The target is the type VII secretion system (Wss) protein ESAT-6 from Thermomonosporaceae.

Target sequence: MAGVLFDNPFYAKLGQAVNGVRKDAIDLERMLNSSFDVAQRAQRDPSFHSSVDNQRRQLRWALLSIVQAAEDALRNTPTKVTAEEAVLGGKGPYGSPSPW

Starting antibody Fv, with VH and VL each numbered sequentially: VH: QVQLVQSGAEVKKPGSSVKVSCKASGGSFEDSVYGWVRQAPGQGLEWVGSVIPILDLANYARKFQGRVTITADKSSNIAYMELTSLRFEDTAVYYCARIDNYDDEDGLLRLEDGVGVWGQGTTVTVSS VL: QSALTQPPSASGSPGQSVTISCTGTYNDVGIYSYVSWYQQHAGKVPKLMIFEDSKRPSGVPDRFSGSKSGNTASLTVSGLQAEDEADYYCSSRVNSITLWVFGGGTKLTVL

Here is the predicted structure of the unmutated complex.
Amino acid sequence: MAGVLFDNPFYAKLGQAVNGVRKDAIDLERMLNSSFDVAQRAQRDPSFHSSVDNQRRQLRWALLSIVQAAEDALRNTPTKVTAEEAVLGGKGPYGSPSPW
Amino acid sequence: QVQLVQSGAEVKKPGSSVKVSCKASGGSFEDSVYGWVRQAPGQGLEWVGSVIPILDLANYARKFQGRVTITADKSSNIAYMELTSLRFEDTAVYYCARIDNYDDEDGLLRLEDGVGVWGQGTTVTVSS
Amino acid sequence: QSALTQPPSASGSPGQSVTISCTGTYNDVGIYSYVSWYQQHAGKVPKLMIFEDSKRPSGVPDRFSGSKSGNTASLTVSGLQAEDEADYYCSSRVNSITLWVFGGGTKLTVL
């Protein structure tokens, strides 16, 4: 009787948001890479090219950090919950954050 | 190919600090994650924390928060772990670890799901 | 303390199969999305055997296989050989892109 599990109603909404973050990261990288390409064509100094290449790497790692954090949050969200756990603002069986 | 070479064994007194180094050779140093894993005698593996050198971003396991600092020197290709306020329980072999990356099918940078390369380990002994 | 529970030991005779379990201990989020497995011989550094639940790195023989069902991941070693005697650890990523946890480890003995 206790512990009957239902689909978590917030899992799908979080999944949509995480997919949006992933798509926005792809789009942003493409737009910024186009801007970096224009800058490198306009200025051919090797040290400037090296600086732009470093900026591309930093962008990629920053986007990795955002996307993976969002995806990890989704992967750690239960797909099934009890009826009490599904209520926003309600008390769940875990009163405090997971120790991980 | 990447190799990780760690600094030599250390003997320390309780209450002191230790700083272990991990020199990476081969590959791009700043395009990876460098982690630290320890193993006390007869015990299992325990994740300490990690750093992303290009972002200068570190994360620490809760157990080590406030006592550990993990850094990277991009100019020398060396990652560091410093553990302060040493206790007898900190006696362990400390491994540095490299997690590789790849591009997924959409061209996004991703991390591999595990440690690809390990250092040889540095024995830290805390005794009176 | 480990969020991942493994049996402390396992054993089998040469040629047999042995399965080592790894169970998540906190159900508010379930088991972590990907589990990796490491082999460690006495006095040696760990070696990655399985990643993303079931994938093998290059050079790991296919007699090592991984699977996951519910909140339990499993490492199966088939065709046991003497050199398979080692400690085995499961691992999963928590909270961020740069933080992992290990299981307590399983000592595999080949009889």

All structures and binding effects here are computed predictions, not measurements.

Round 1 tries VH L111->T in CDR-H3, where the leucine rests against target W61 and L64. Once this mutation is in the sequence, predicted affinity is lower, and the starting design remains the template. The variant has no reliable binding position. Threonine is shorter and more polar, so it probably covers this hydrophobic patch poorly.

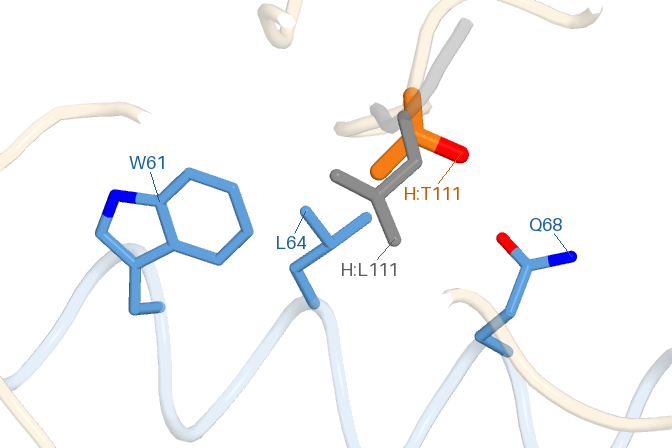
VH L111->T near target W61, L64 and Q68, with the old side chain gray, the new one orange and target residues blue. Only one of the repeated predictions is pictured each time, with dashes for its possible hydrogen bonds; only those that persist from model to model count as bonds in the text.

Round 2 makes VH I54->M in CDR-H2, where isoleucine lies against target R57, Q58 and W61. Predicted affinity improves, and this becomes the template. Methionine keeps the same partners, so the contacts alone don't explain the gain. Its flexible, unbranched chain may fit the helix surface more closely.

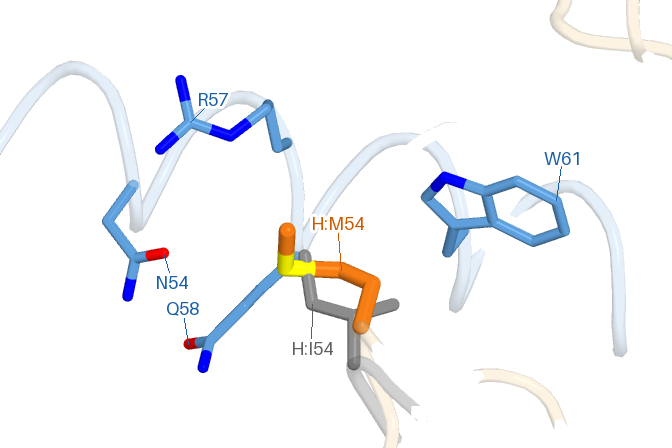
VH I54->M with target N54, R57, Q58 and W61.

Round 3 tests VH L108->S, replacing a CDR-H3 leucine nestled among target R22, A25, I26 and V67. Modelled binding is far weaker than for the template, and the complex has no dependable arrangement. A small, polar serine likely leaves this largely nonpolar spot unfilled.

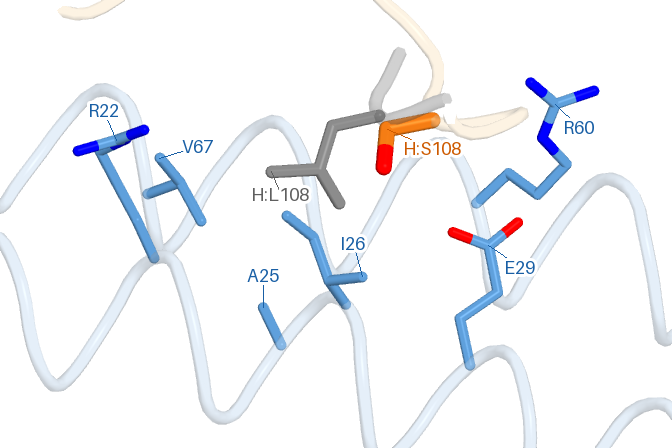
VH L108->S with target R22, A25, I26 and V67.

Round 4 combines VH N101->Y with VL S33->G, V94->A and I97->P. In the template, VH N101 meets target W61, VL S33 grazes target D72 and R75, VL V94 contacts target W100, and VL I97 lies along target S65 and Q68. With these mutations, expected affinity falls, so none is kept. The tyrosine still meets W61 and the glycine skims R75 and N76, but the alanine has no lasting contact and the proline retains only Q68. Lost VL packing could be responsible, though no mutation is isolated.

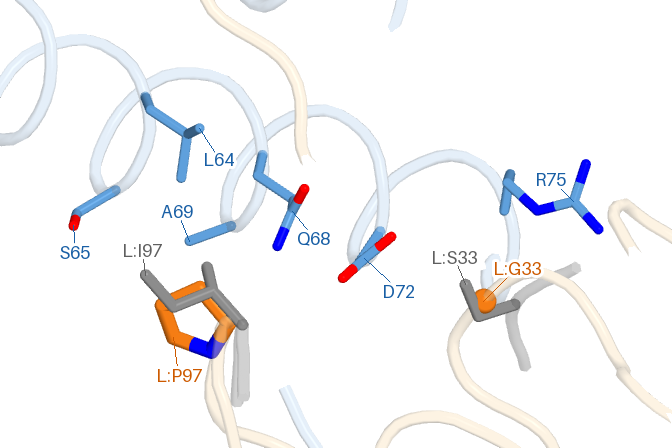
VL I97->P and S33->G with target S65, Q68, D72 and R75.

Round 5 brings VH D31->R and L111->V, plus VL Y32->I and S33->D. VH L111 sits against target W61 and L64, while the others make glancing contacts: VH D31 with target R57 and W61, VL Y32 with target R75 and N76, and VL S33 with target D72 and R75. Predicted affinity is sharply reduced, with no trustworthy placement, and the template stands. Shortening VH L111 is one suspect, as in round 1. An arginine near target R57 might also be repelled.

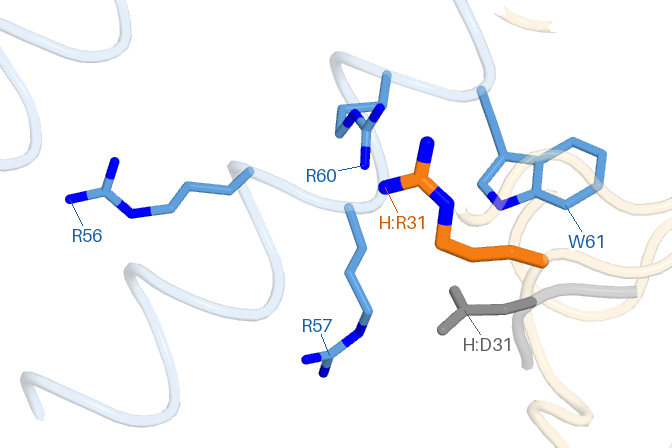
VH D31->R, laid onto the earlier design's pose, with target R57, R60 and W61.

Round 6 tries VL Y32->L alone, at a CDR-L1 tyrosine that only brushes target R75 and N76. Computed binding strength seems level with the template, which stays. Leucine settles against N76, suggesting that the aromatic ring is dispensable here.

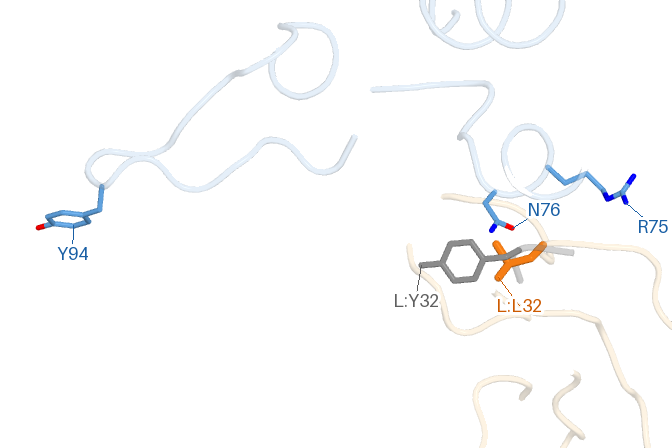
VL Y32->L with target R75, N76 and Y94.

Round 7 pairs VH L109->I with VL Y32->F. The leucine is tucked against target R60, W61 and L64, and the tyrosine skims target R75 and N76. Once both are in, predicted affinity is much lower and the binding geometry becomes uncertain, so both are dropped. Since VL 32 tolerates leucine, suspicion falls on VH 109, where isoleucine's branch near the backbone may spoil a close fit. That mutation is not tested alone, however.

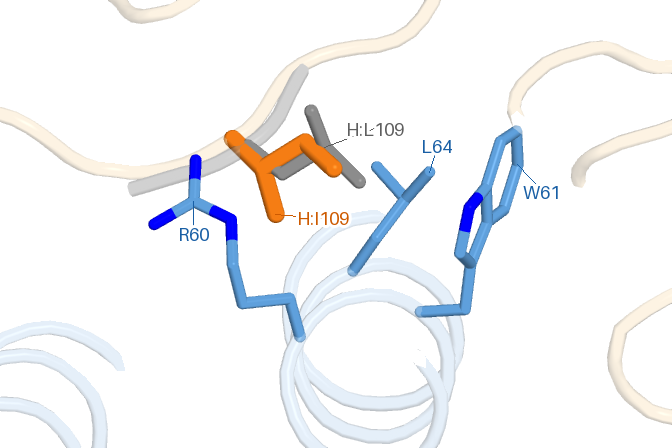
VH L109->I with target R60, W61 and L64.

Round 8 makes VH R110->L and L111->R. The original arginine forms a salt bridge with target E71 while sitting near the positive target R22, and the original leucine covers target W61 and L64. Expected affinity drops steeply, leaving the template unchanged. No convincing complex emerges. The swap removes a salt bridge and puts a charge at a hydrophobic position, and either could be costly.

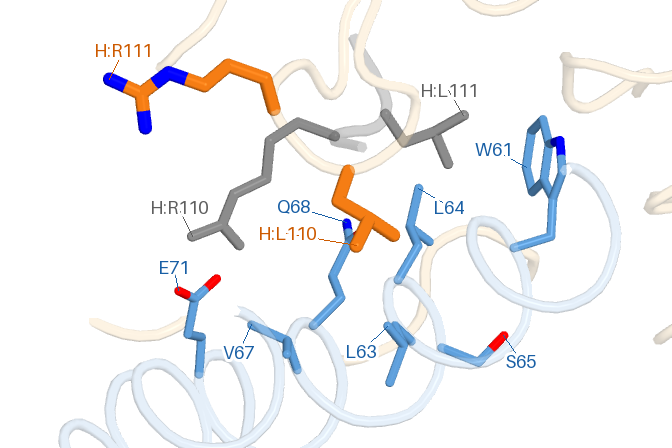
VH R110->L and L111->R, laid onto the earlier design's pose, with target W61, L64 and E71.

Round 9 tests VH V33->I and I52->T with VL V29->L and R93->E. Both VH residues press against target W61, VL R93 forms a salt bridge with target D72, and VL V29 has no consistent contact. Modelled binding is far weaker than for the template, and the variant cannot be placed reliably. Glutamate would face a like charge at D72, and the packing around W61 may suffer too, but the effects cannot be separated.

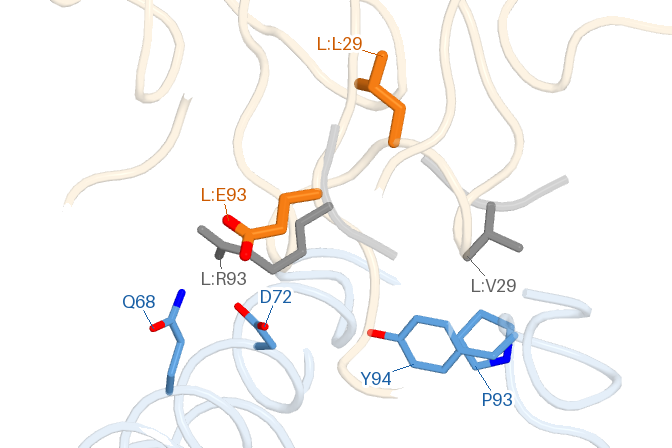
VL R93->E and V29->L, laid onto the earlier design's pose, with target Q68, D72, P93 and Y94.

Round 10 tries VL D28->G, at a CDR-L1 position with no regular target contact. With glycine in place, predicted affinity is about the same, and the template stays. The glycine makes no lasting contact either. Elsewhere, VL I97 gains a backbone hydrogen bond to target Q68 and VH R110 is no longer close to target R22, with no evident net benefit.

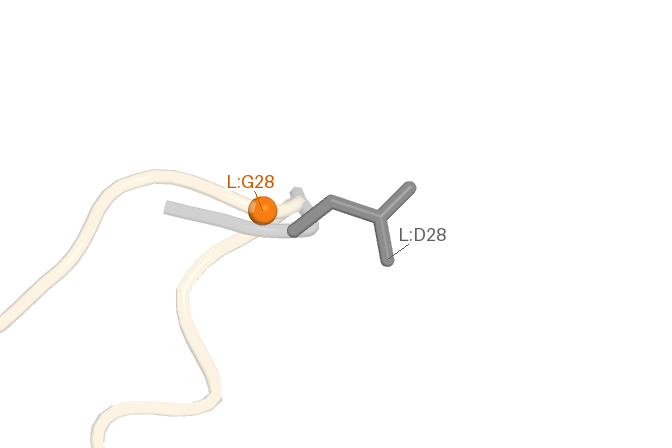
VL D28->G, with no target residue close enough to draw.

Round 11 makes VL N27->S, where asparagine grazes P93 in the target's C-terminal tail. Computed affinity is essentially unchanged, so the mutation is not kept. The serine hydrogen-bonds to the backbone of target G95 and S96, VL D28 bonds to target S98, and VH R62 meets target W100. The proline- and glycine-rich tail is probably mobile, which may be why these extra contacts count for little.

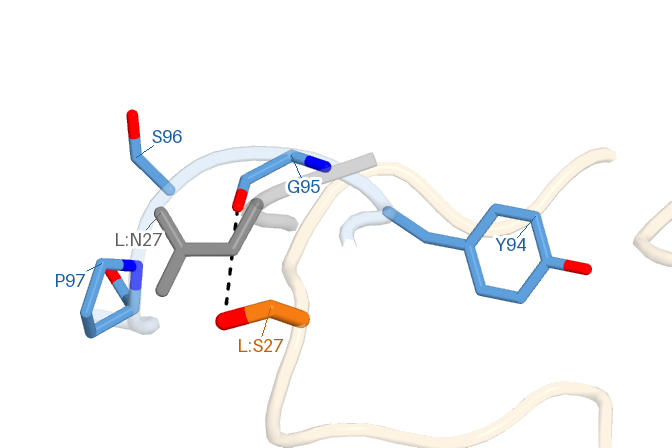
VL N27->S with target Y94, G95, S96 and P97.

Round 12 combines VH I52->N, L108->I and R110->Q with VL Y26->W. In the template, VH I52 meets target W61, VH L108 sits among target R22, A25, I26 and V67, and VH R110 pairs with target E71 near R22. VL Y26 hydrogen-bonds to the backbone of target P97 and lies against target S98 and P99. Predicted binding is much weaker than for the template, with no credible docking position. The set alters two hydrophobic contacts and neutralizes a salt bridge partner, so several causes are plausible.

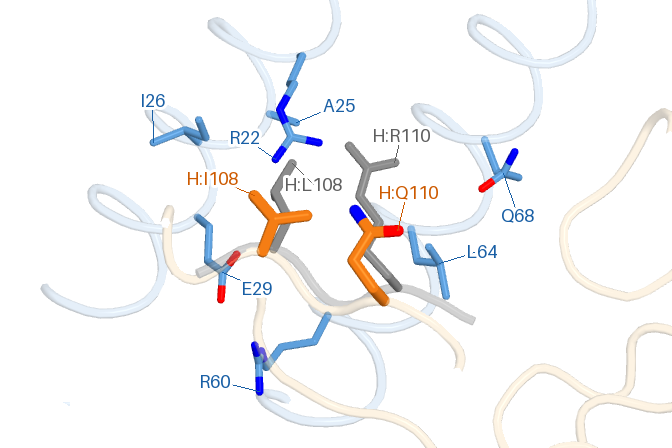
VH L108->I and R110->Q with target R22, A25, I26 and L64.

Round 13 tests VL I97->R and T98->S in CDR-L3. The isoleucine lies along target S65 and Q68, while the threonine has no persistent contact. Once the pair is in the sequence, expected affinity is higher, making this the new template. The arginine lightly touches target Q68 and D72, the serine brushes Q68, and VH D106 loses its salt bridge with target R22. These contacts don't readily explain the gain, although a positive charge near D72 could help.

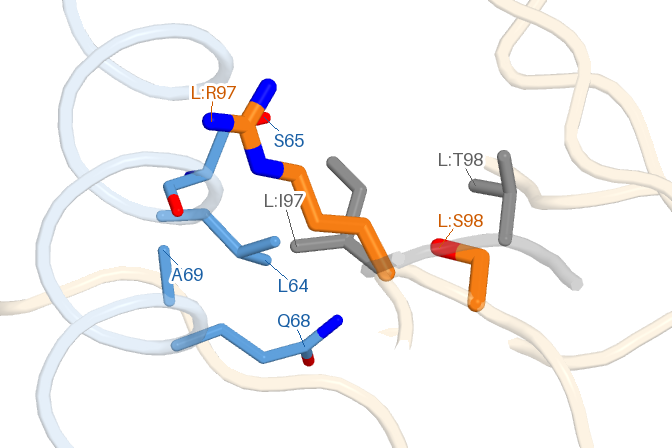
VL I97->R and T98->S with target L64, S65, Q68 and A69.

Round 14 brings VH N101->P together with VL I31->H, Y32->D and N95->G. VH N101 meets target W61, VL I31 has no stable contact, VL Y32 skims target R75, and VL N95 hydrogen-bonds to target N76. Predicted affinity improves, and all four enter the template. The histidine hydrogen-bonds to target Y11 and lies against both Y11 and T79. The proline keeps the W61 contact, the aspartate still skims R75, and the glycine bonds to N76 through its backbone. VL S33 also gains a hydrogen bond to R75. The histidine's added reach may help, as might a stiffer CDR-H3, but the credit belongs to the group.

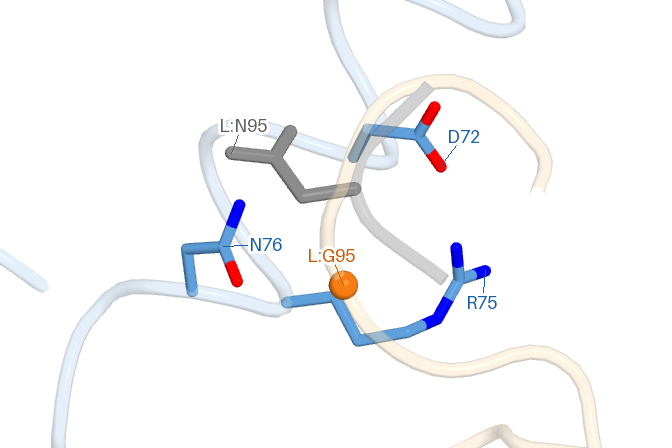
VL N95->G with target D72, R75 and N76.

Round 15 tries VL D32->E, lengthening an acidic side chain that just reaches target R75. Modelled binding strength seems level with the template, so aspartate stays. Glutamate brushes target Y11, R22, L74 and R75 without forming a salt bridge, consistent with a tolerant position at the rim.

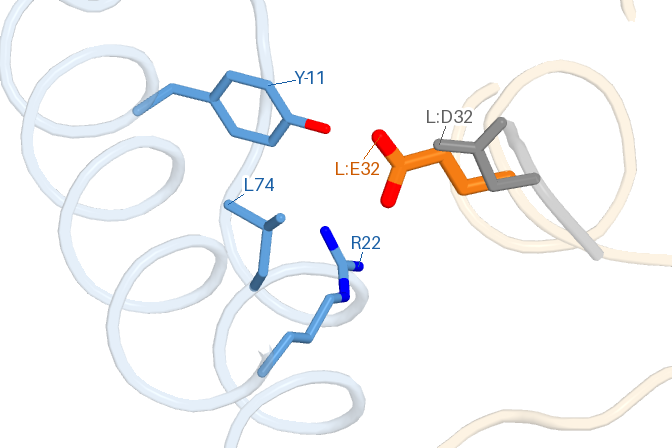
VL D32->E with target Y11, R22 and L74.

The best design overall comes from round 14 and carries VH I54->M and N101->P, plus VL I31->H, Y32->D, N95->G, I97->R and T98->S. It is predicted to bind far better than the starting design, though its modelled interface is only moderately certain.

Its sequence: VH: QVQLVQSGAEVKKPGSSVKVSCKASGGSFEDSVYGWVRQAPGQGLEWVGSVIPMLDLANYARKFQGRVTITADKSSNIAYMELTSLRFEDTAVYYCARIDPYDDEDGLLRLEDGVGVWGQGTTVTVSS VL: QSALTQPPSASGSPGQSVTISCTGTYNDVGHDSYVSWYQQHAGKVPKLMIFEDSKRPSGVPDRFSGSKSGNTASLTVSGLQAEDEADYYCSSRVGSRSLWVFGGGTKLTVL

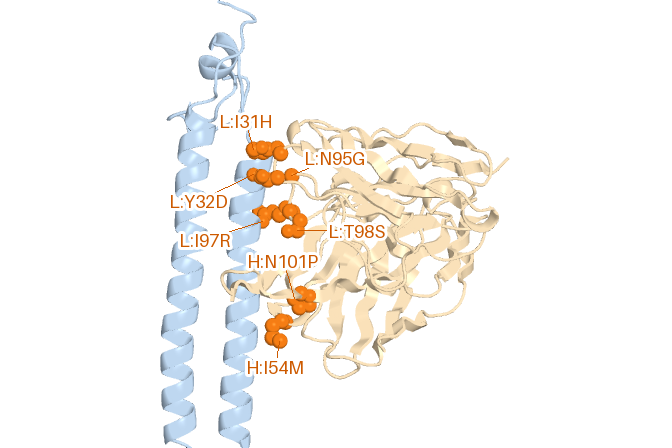
The whole final complex, with the target pale blue, the binder pale orange and side chains that differ from the start as orange spheres.

The predictions favor a hydrophobic enclosure around target W61, built from VH V33, I52, M54, L55, P101, L109 and L111. Methionine at VH 54 is the only gain traced to a single mutation. Leucines are favored at VH 109 and 111, which also cover target L64, and at VH 108, against target A25 and I26. Small polar replacements at VH 108 or 111 lower predicted binding on their own, and even conservative swaps at these three leucines appear only in combinations that fare badly.

Around that core, the models favor complementary charges: VH D103 for target R60, VH R110 for target E71, and VL R93 for target D72. Avoid removing or reversing them, bearing in mind that the two arginines are only changed alongside other residues and VH D103 is untested.

Along the polar edge, the preferred design uses hydrogen bonds: VL H31 to target Y11, VL S33 to target R75, the VL G95 backbone to target N76, and VL S98 to target Q68 and D72. VL 32 appears forgiving, while extra contacts with the target's tail bring no clear predicted gain.